# Tuning an antibody interface against a DUF4177 protein

The starting design is an antibody Fv modelled against a DUF4177 domain-containing protein from Cyanobacteriota.

Target sequence: MSTKYRSVVYAWKGRGWTQEIKWLRIEGEERPEWKDQLWVNFLTHMAQEKWELVSTAPLGGGEGSVYGIVAYFRQ

Starting design: VH: QVQLVQSGAEVKKPGASVKVSCKAFGYTFTDYLVHWVRQAPGQGLEWVGWILLANRLTNYAQKFQGRVTMTRDTSISTAYMELSRLRSDDTAVYYCARTRRKYAPMAIWGQGTMVTVSS VL: DIQMTQSPSSVSASVGDRVTIACRASESIDDLLNWYQQRPGKAPQLLIYAADKLESGVPSRFSGSGSGTDFTLTINSLQPEDFATYYCQQRYDDFFTFGGGTKLEIK

Here is the predicted structure of the unmutated complex.
């Protein structure tokens, strides 16, 4: 039984409570079905598929602004 | 299918308060926003605020801060908007509208409630 | 506050015509713009979300375009039921602002 890892990168759009996925990539491949959905919906999907969130790192646009997340999952 | 049914028309005097209800039917309770939008006679749509049904978090347009309160009763699937210190320029049809998803657009609308403020 | 400006405020057209309605945001809102149709005496109805996505059941003669600050709604081959008022609405922040509306009247 071997552990698998998967990288997910996403950016958000909007500000405040209404932020949604602007784009999302799994292993570099864009997954447009997640556009306009909440990040928590994606996290719930990954949990249902038995993927555990291991770590995240922010995507910065410079000057300390954050526009997205790099997330690593393992199974 | 989801349906929103609002309370009946109200006639109020200046200085009074009004509480409009919005009851959901055909509804499986999940995390949704309920918006309130008003429309004065012959005028455009004006967003009043929203309430998140799951936890009662609210957000109001600045011009209504301090005069509007949005609440809900999950046991009867009903959202409420109360507007206080009514003025004649609060005369409008008040709509409730719900998203299909938590923060998605206003896909489901109630029929509207006419509130008339006159001496 | 994000302000939404619609133009024109009204337009007269005939059945079969093409009509284009503009909406401008006071700051960039990405594609977080919705269009609503309101027939006289009725509640508004969602037409388009995310600038260019048709809501289920909306006829293909409706289309939306734009991103950032400038958006359009286009209605091809107008039908009698399309004579209504159209509103754009931003959802970029928590303050869901509407445009002033565009009334589409029969010529």
């Amino acid at each position: 039984m071997s552990t698998k890892y998967r990288s997910v990168v996403y950016a958000w759009k909007g500000r405040g409570w209404t932020q949604e996925i602007k784009w999302l990539r799994i292993e570099g491949e864009e997954r447009p079905e997640w556009k306009d959905q909440l990040w928590v919906n994606f996290l719930t999907h990954m949990a249902q598929e038995k993927w555990e969130l291991v770590s995240t790192a922010p995507l910065g646009g410079g000057e300390g602004s954050v526009y997205g997340i790099v997330a690593y999952f393992r199974q | 299918q989801v349906q929103l049914v609002q309370s009946g028309a109200e006639v109020k005097k200046p200085g009074a308060s009004v509480k409009v209800s919005c009851k959901a039917f055909g509804y499986t309770f999940t995390d949704y926003l309920v918006h309130w939008v008003r429309q004065a006679p012959g005028q455009g749509l004006e967003w009043v605020g929203w309430i998140l049904l799951a936890n009662r978090l609210t957000n109001y347009a600045q011009k209504f801060q301090g005069r509007v309160t949005m609440t809900r009763d999950t046991s009867i699937s009903t959202a409420y908007m109360e507007l206080s210190r009514l003025r004649s320029d609060d005369t409008a049809v008040y709509y409730c509208a719900r998203t299909r998803r938590k923060y998605a657009p206003m896909a489901i609308w109630g029929q509207g409630t006419m509130v008339t403020v006159s001496s | 506050d994000i302000q939404m400006t619609q133009s024109p405020s009204s337009v007269s057209a005939s059945v079969g015509d093409r009509v284009t309605i503009a909406c401008r945001a006071s700051e960039s809102i990405d594609d977080l713009l919705n269009w609503y149709q309101q027939r006289p005496g009725k509640a508004p109805q969602l037409l388009i979300y995310a600038a260019d996505k048709l809501e289920s059941g909306v006829p293909s003669r409706f289309s939306g375009s734009g991103s950032g600050t400038d958006f359009t709604l286009t209605i091809n081959s107008l039908q009698p039921e399309d004579f209504a008022t159209y509103y754009c609405q931003q959802r970029y922040d928590d303050f869901f602002t509407f445009g002033g509306g565009t009334k589409l009247e029969i010529k």

HC and LC mark the binder's heavy and light chains, each numbered sequentially. All structures and effects described here come from computation, not from experiment.

The Fv sits mainly on target residues K13 to E20, a loop and its flanking strand positions. LC E27 and LC D93 form salt bridges with target R15, LC D31 with target K13, and LC R91 with target E20. LC Y92, D94 and F96 lie along the loop, while HC W50 and L57 rest against target W17.

## 1. LC D93->Q

LC D93->Q, in CDR-L3, is predicted to bind worse. The aspartate lies against target R15 and forms a salt bridge with it. The variant cannot be placed reliably, perhaps because neutral glutamine offers the arginine no countercharge.

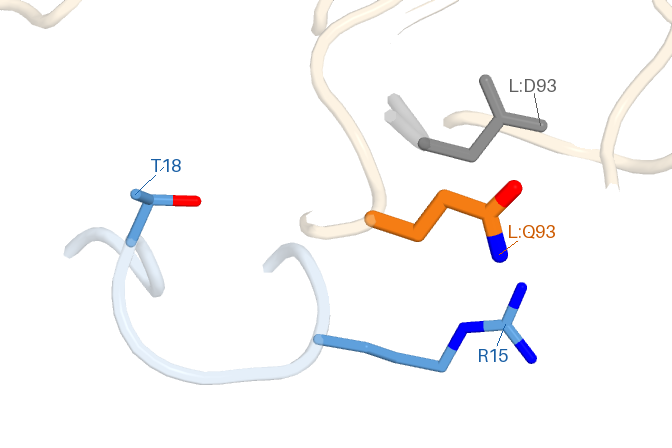
LC D93->Q near target R15 and T18, with the old side chain gray, the new one orange and target residues blue. Throughout, dashed lines are the polar contacts of just the one model drawn; the description keeps to bonds found in a majority of the models.

## 2. HC R100->P

Predicted affinity is lower with HC R100->P in CDR-H3. The arginine has no persistent target contact and the variant's placement is uncertain, so contacts do not explain the loss. Proline may restrict the loop's backbone unfavorably.

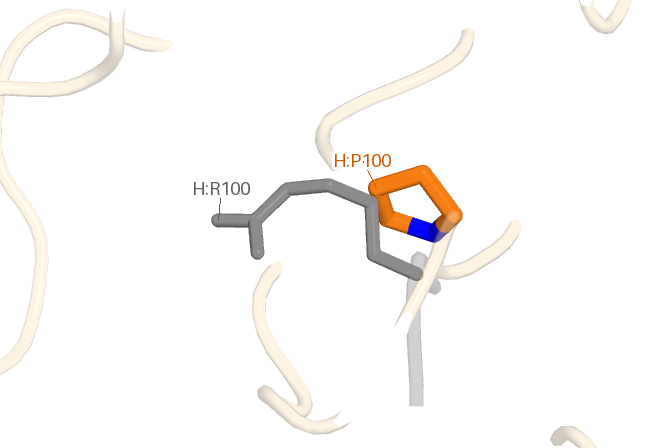
HC R100->P laid onto the earlier pose, with no target residue close enough to draw.

## 3. LC R91->S

LC R91->S is expected to reduce affinity. This CDR-L3 arginine forms a salt bridge with target E20 and hydrogen-bonds to the backbone of target T18. Short, uncharged serine probably replaces neither interaction, and no dependable pose emerges.

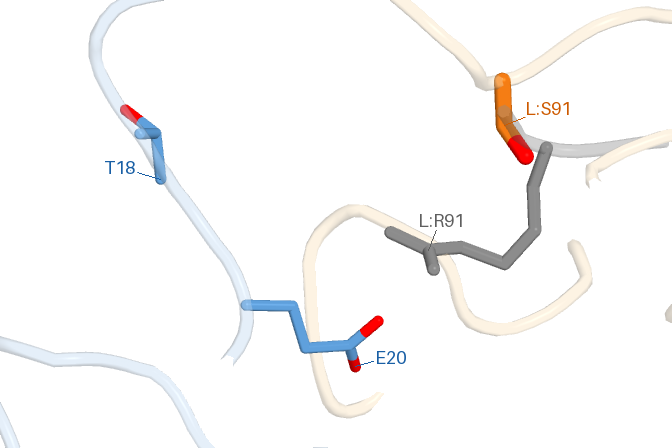
LC R91->S with target T18 and E20.

## 4. LC Y92->D

LC Y92->D, also in CDR-L3, is predicted to be damaging. The tyrosine rests on target G14 and R15 and shares a backbone hydrogen bond with the latter. The variant's binding mode is unresolved, but aspartate plausibly offers too little packing surface.

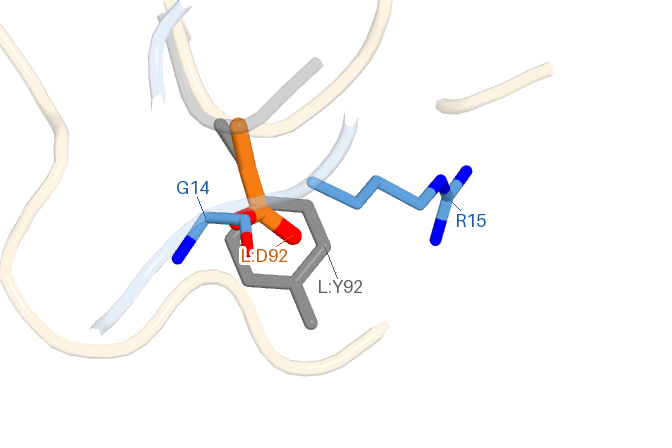
LC Y92->D laid onto the earlier pose, beside target G14 and R15.

## 5. HC L57->M

HC L57->M in CDR-H2 is predicted to be tolerated. Both side chains lie against target W17, suggesting that either hydrophobic residue can cover the indole. With no clear gain, leucine stays.

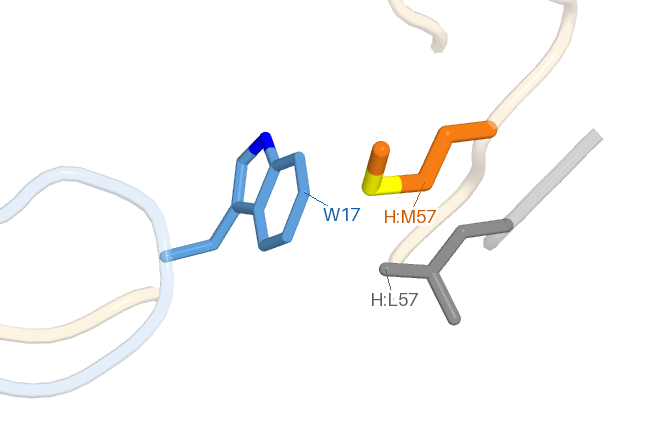
HC L57->M beside target W17.

## 6. LC E27->R + LC L32->W

The CDR-L1 pair LC E27->R + LC L32->W is predicted to bind worse. Originally, the glutamate pairs with target R15 and the leucine touches target K13; the variant has no reliable pose. Charge repulsion from arginine, crowding by tryptophan or both could be responsible.

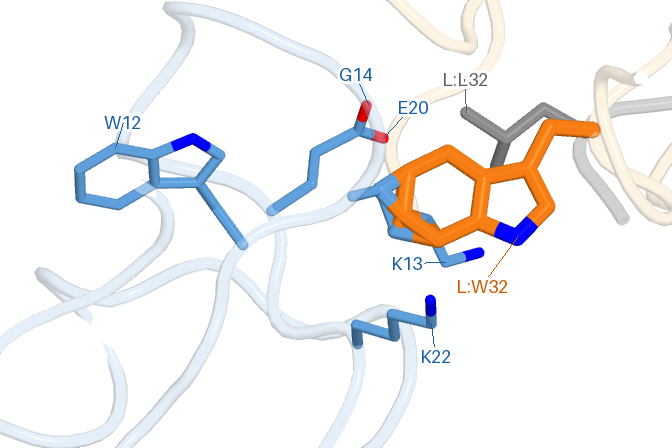
LC L32->W among target W12, K13, G14, E20 and K22.

## 7. HC R101->A

HC R101->A in CDR-H3 is expected to enhance affinity, and the variant replaces the start as the best design so far. Arginine only grazes target Q37, and alanine grazes target Q37 and N41.

The benefit seems indirect. HC L52 now meets target V40, HC Y103 meets target D36, and LC K53 no longer sits near the like-charged target K35, although LC R91 loses its packing against target E20. A smaller side chain may let the heavy chain settle closer.

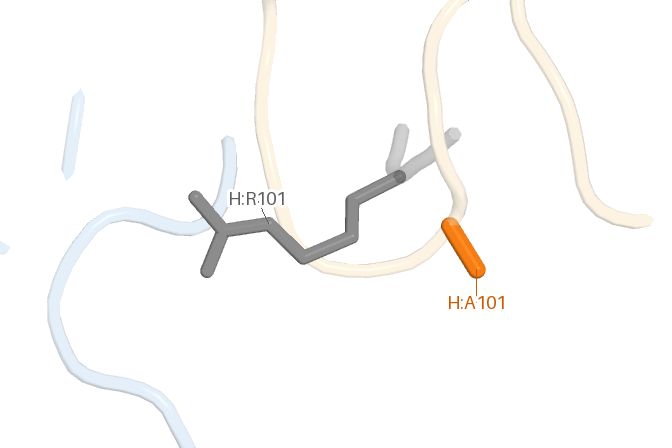
HC R101->A, with the old binder laid onto the new pose and no target residue within drawing range.

## 8. HC T30->D

Predicted affinity is higher with HC T30->D in CDR-H1, which is carried forward alongside HC A101. Neither threonine nor aspartate holds a target contact. Elsewhere, HC L33 gains packing against target L38 while HC K102 loses it against target Q37. Why this follows from the substitution is unclear.

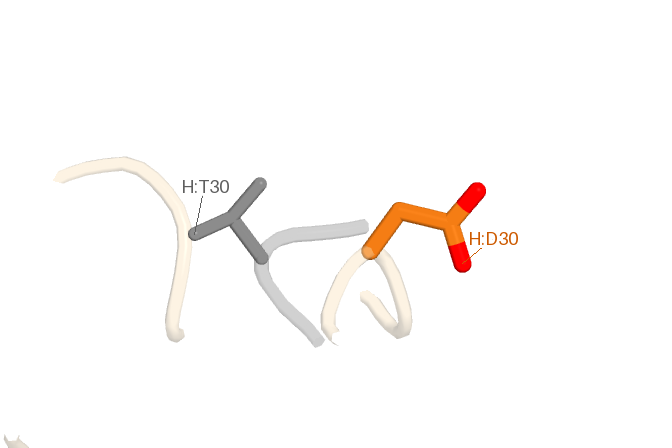
HC T30->D, with the old binder laid onto the new pose and no target residue near enough to show.

## 9. HC A101->R

With the reversal HC A101->R, predicted affinity is much lower. Alanine's light contacts with target Q37 and N41 disappear, and arginine finds no lasting partner. The pose shifts, separating HC L33, W50 and L52 from target L38, T18 and V40, respectively. New contacts, including a salt bridge from LC D30 to target K22, apparently fail to compensate.

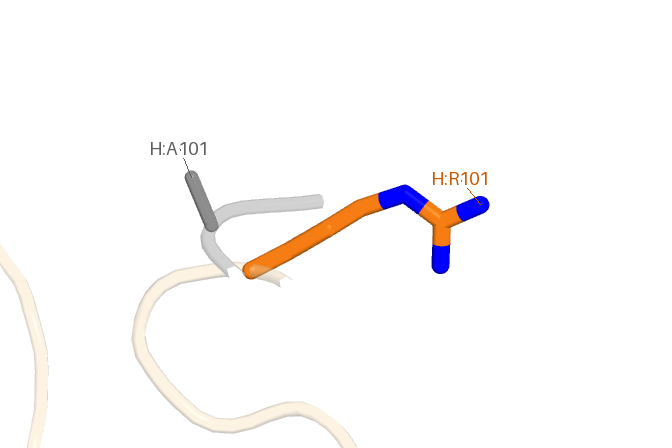
HC A101->R, with the old binder laid onto the new pose and no target residue in drawing range.

## 10. HC K102->N + LC D94->Y

HC K102->N + LC D94->Y is predicted to bind far worse. In CDR-H3, lysine brushes target K35, D36 and Q37, whereas asparagine makes no stable contact. In CDR-L3, aspartate hydrogen-bonds to the backbone of target W17 and T18 and to the T18 side chain; tyrosine keeps only packing against W17, and the pose shifts. Losing those bonds is a plausible cause, but neither substitution is tested alone.

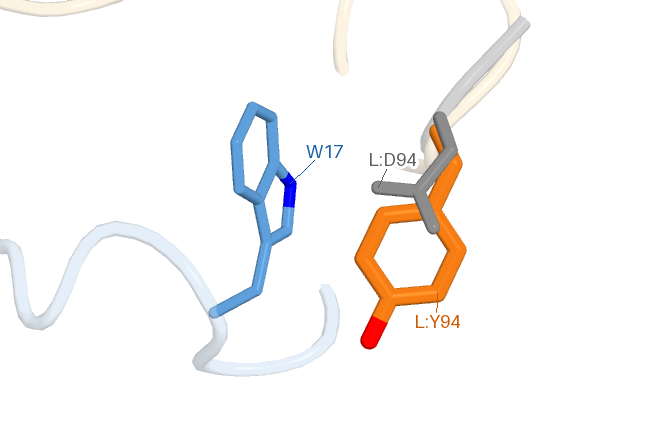
LC D94->Y beside target W17, with the old binder laid onto the new pose.

## 11. LC Y92->F

LC Y92->F leaves predicted affinity about the same and is not kept. Phenylalanine preserves both the packing against target G14 and R15 and the backbone hydrogen bond. Taken with the aspartate variant, this suggests that the ring matters and the hydroxyl is dispensable.

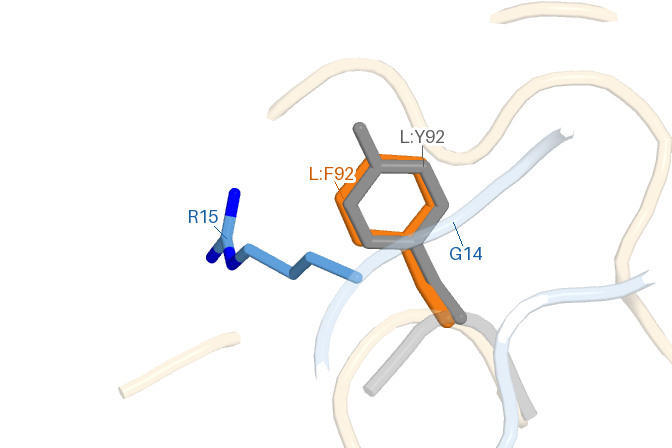
LC Y92->F with target G14 and R15.

## 12. LC L32->S

LC L32->S in CDR-L1 is expected to reduce affinity. Leucine sits against target K13, whereas serine only skims target K13 and E20. Polar contacts appear elsewhere, but LC D31 approaches the like-charged target D36, and heavy-chain packing on target L38 and V40 is lost. Leucine's nonpolar bulk probably suits the lysine's hydrocarbon stem better.

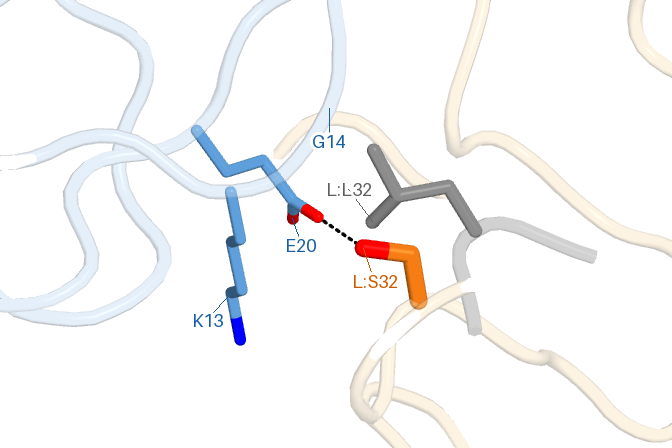
LC L32->S near target K13, G14 and E20.

## 13. HC W50->S

HC W50->S in CDR-H2 is predicted to be severely damaging. Tryptophan covers target W17 and T18, and serine engages neither. The pose shifts: HC L33, L52 and N59 gather around target W17, the first two leaving target L38 and V40. The large ring appears to hold the wider interface in register.

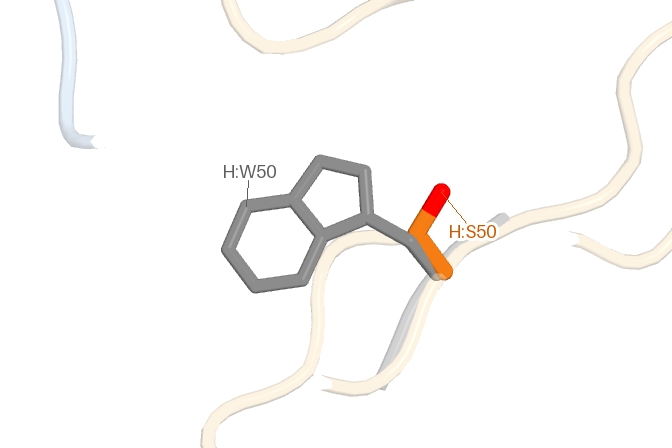
HC W50->S, with the old binder laid onto the new pose and no target residue close enough to draw.

## 14. HC Y32->H

HC Y32->H in CDR-H1 is predicted to be tolerated, but is not adopted. Neither ring contacts the target consistently, which fits the lack of change.

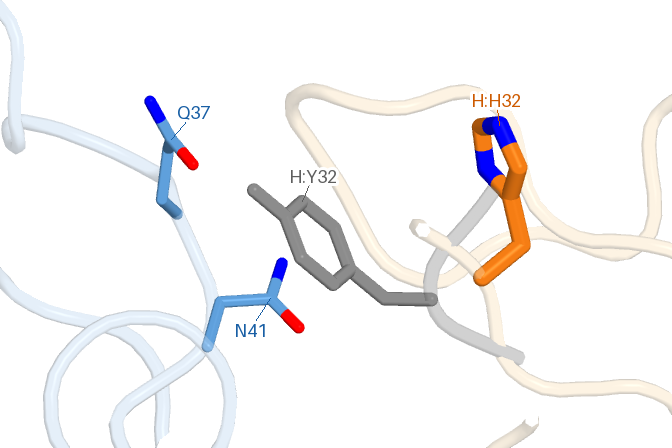
HC Y32->H with target Q37 and N41.

## 15. HC Y32->H + LC D93->E

Predicted affinity is far lower for HC Y32->H + LC D93->E. Beforehand, LC D93 pairs with target R15 and its backbone hydrogen-bonds to target T18; afterwards, no trustworthy pose is found. Since the histidine alone is tolerated, glutamate is the likelier cause. It keeps the charge but adds a methylene, as glutamine does, so length may matter here.

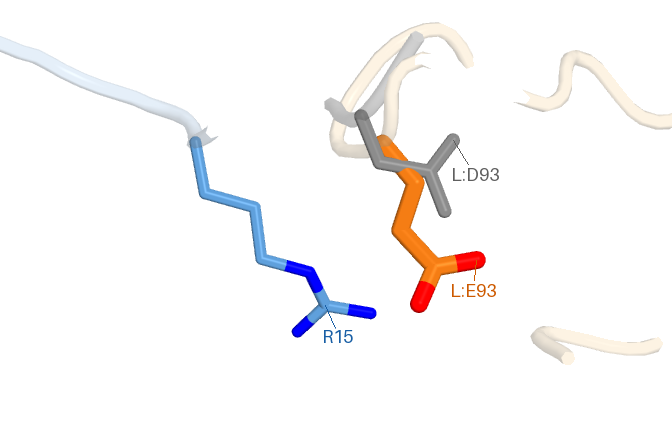
LC D93->E laid onto the earlier pose, beside target R15.

## 16. HC D31->Y + HC A101->V

HC D31->Y + HC A101->V is predicted to be advantageous, and both substitutions are kept. In CDR-H1, aspartate has no steady partner, whereas tyrosine lies along the target helix at N41, T44, H45 and Q48, hydrogen-bonding to Q48. In CDR-H3, valine turns a glancing contact with target Q37 into packing. HC K102 also gains packing against target D36, and HC Y103 gains hydrogen bonds to it. The broader interface probably explains the improvement, though each substitution's share is unknown.

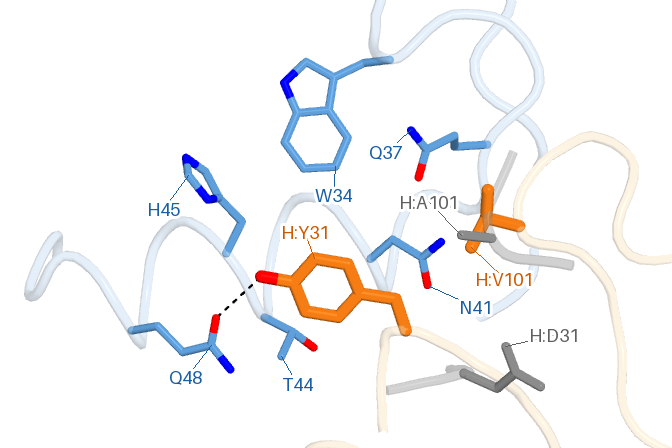
HC D31->Y + HC A101->V with target W34, Q37, N41, T44, H45 and Q48.

## What this target favors

The best design overall carries HC T30->D + HC D31->Y + HC R101->V and is predicted to bind far better than the start, with a confidently modelled interface.

Final design: VH: QVQLVQSGAEVKKPGASVKVSCKAFGYTFDYYLVHWVRQAPGQGLEWVGWILLANRLTNYAQKFQGRVTMTRDTSISTAYMELSRLRSDDTAVYYCARTRVKYAPMAIWGQGTMVTVSS VL: DIQMTQSPSSVSASVGDRVTIACRASESIDDLLNWYQQRPGKAPQLLIYAADKLESGVPSRFSGSGSGTDFTLTINSLQPEDFATYYCQQRYDDFFTFGGGTKLEIK

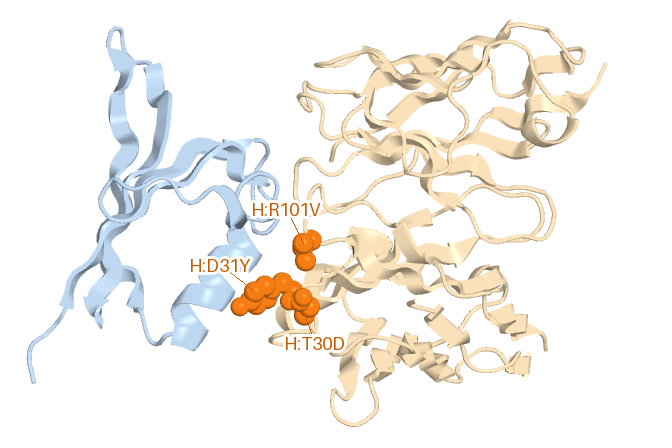
The final complex, with the target pale blue, the binder pale orange and side chains that differ from the start as orange spheres.

Around the target's K13 to E20 segment, the predictions favor matched charges and close packing: aspartate at LC 93 for target R15, arginine at LC 91 for target E20, an aromatic ring at LC 92 and leucine at LC 32. Target W17 is best served by tryptophan at HC 50, with leucine or methionine at HC 57. The polar contacts of LC E27 and LC D94 also look worth keeping, though each is changed only alongside another residue.

Toward target D36 to Q48, the predictions favor a small nonpolar residue at HC 101 and, in combination with valine there, tyrosine at HC 31 against the helix. Aspartate at HC 30 is favored without a direct contact. They argue against arginine at HC 101, proline at HC 100, serine in place of the large contact residues, and a longer side chain at LC 93, even one that keeps the charge.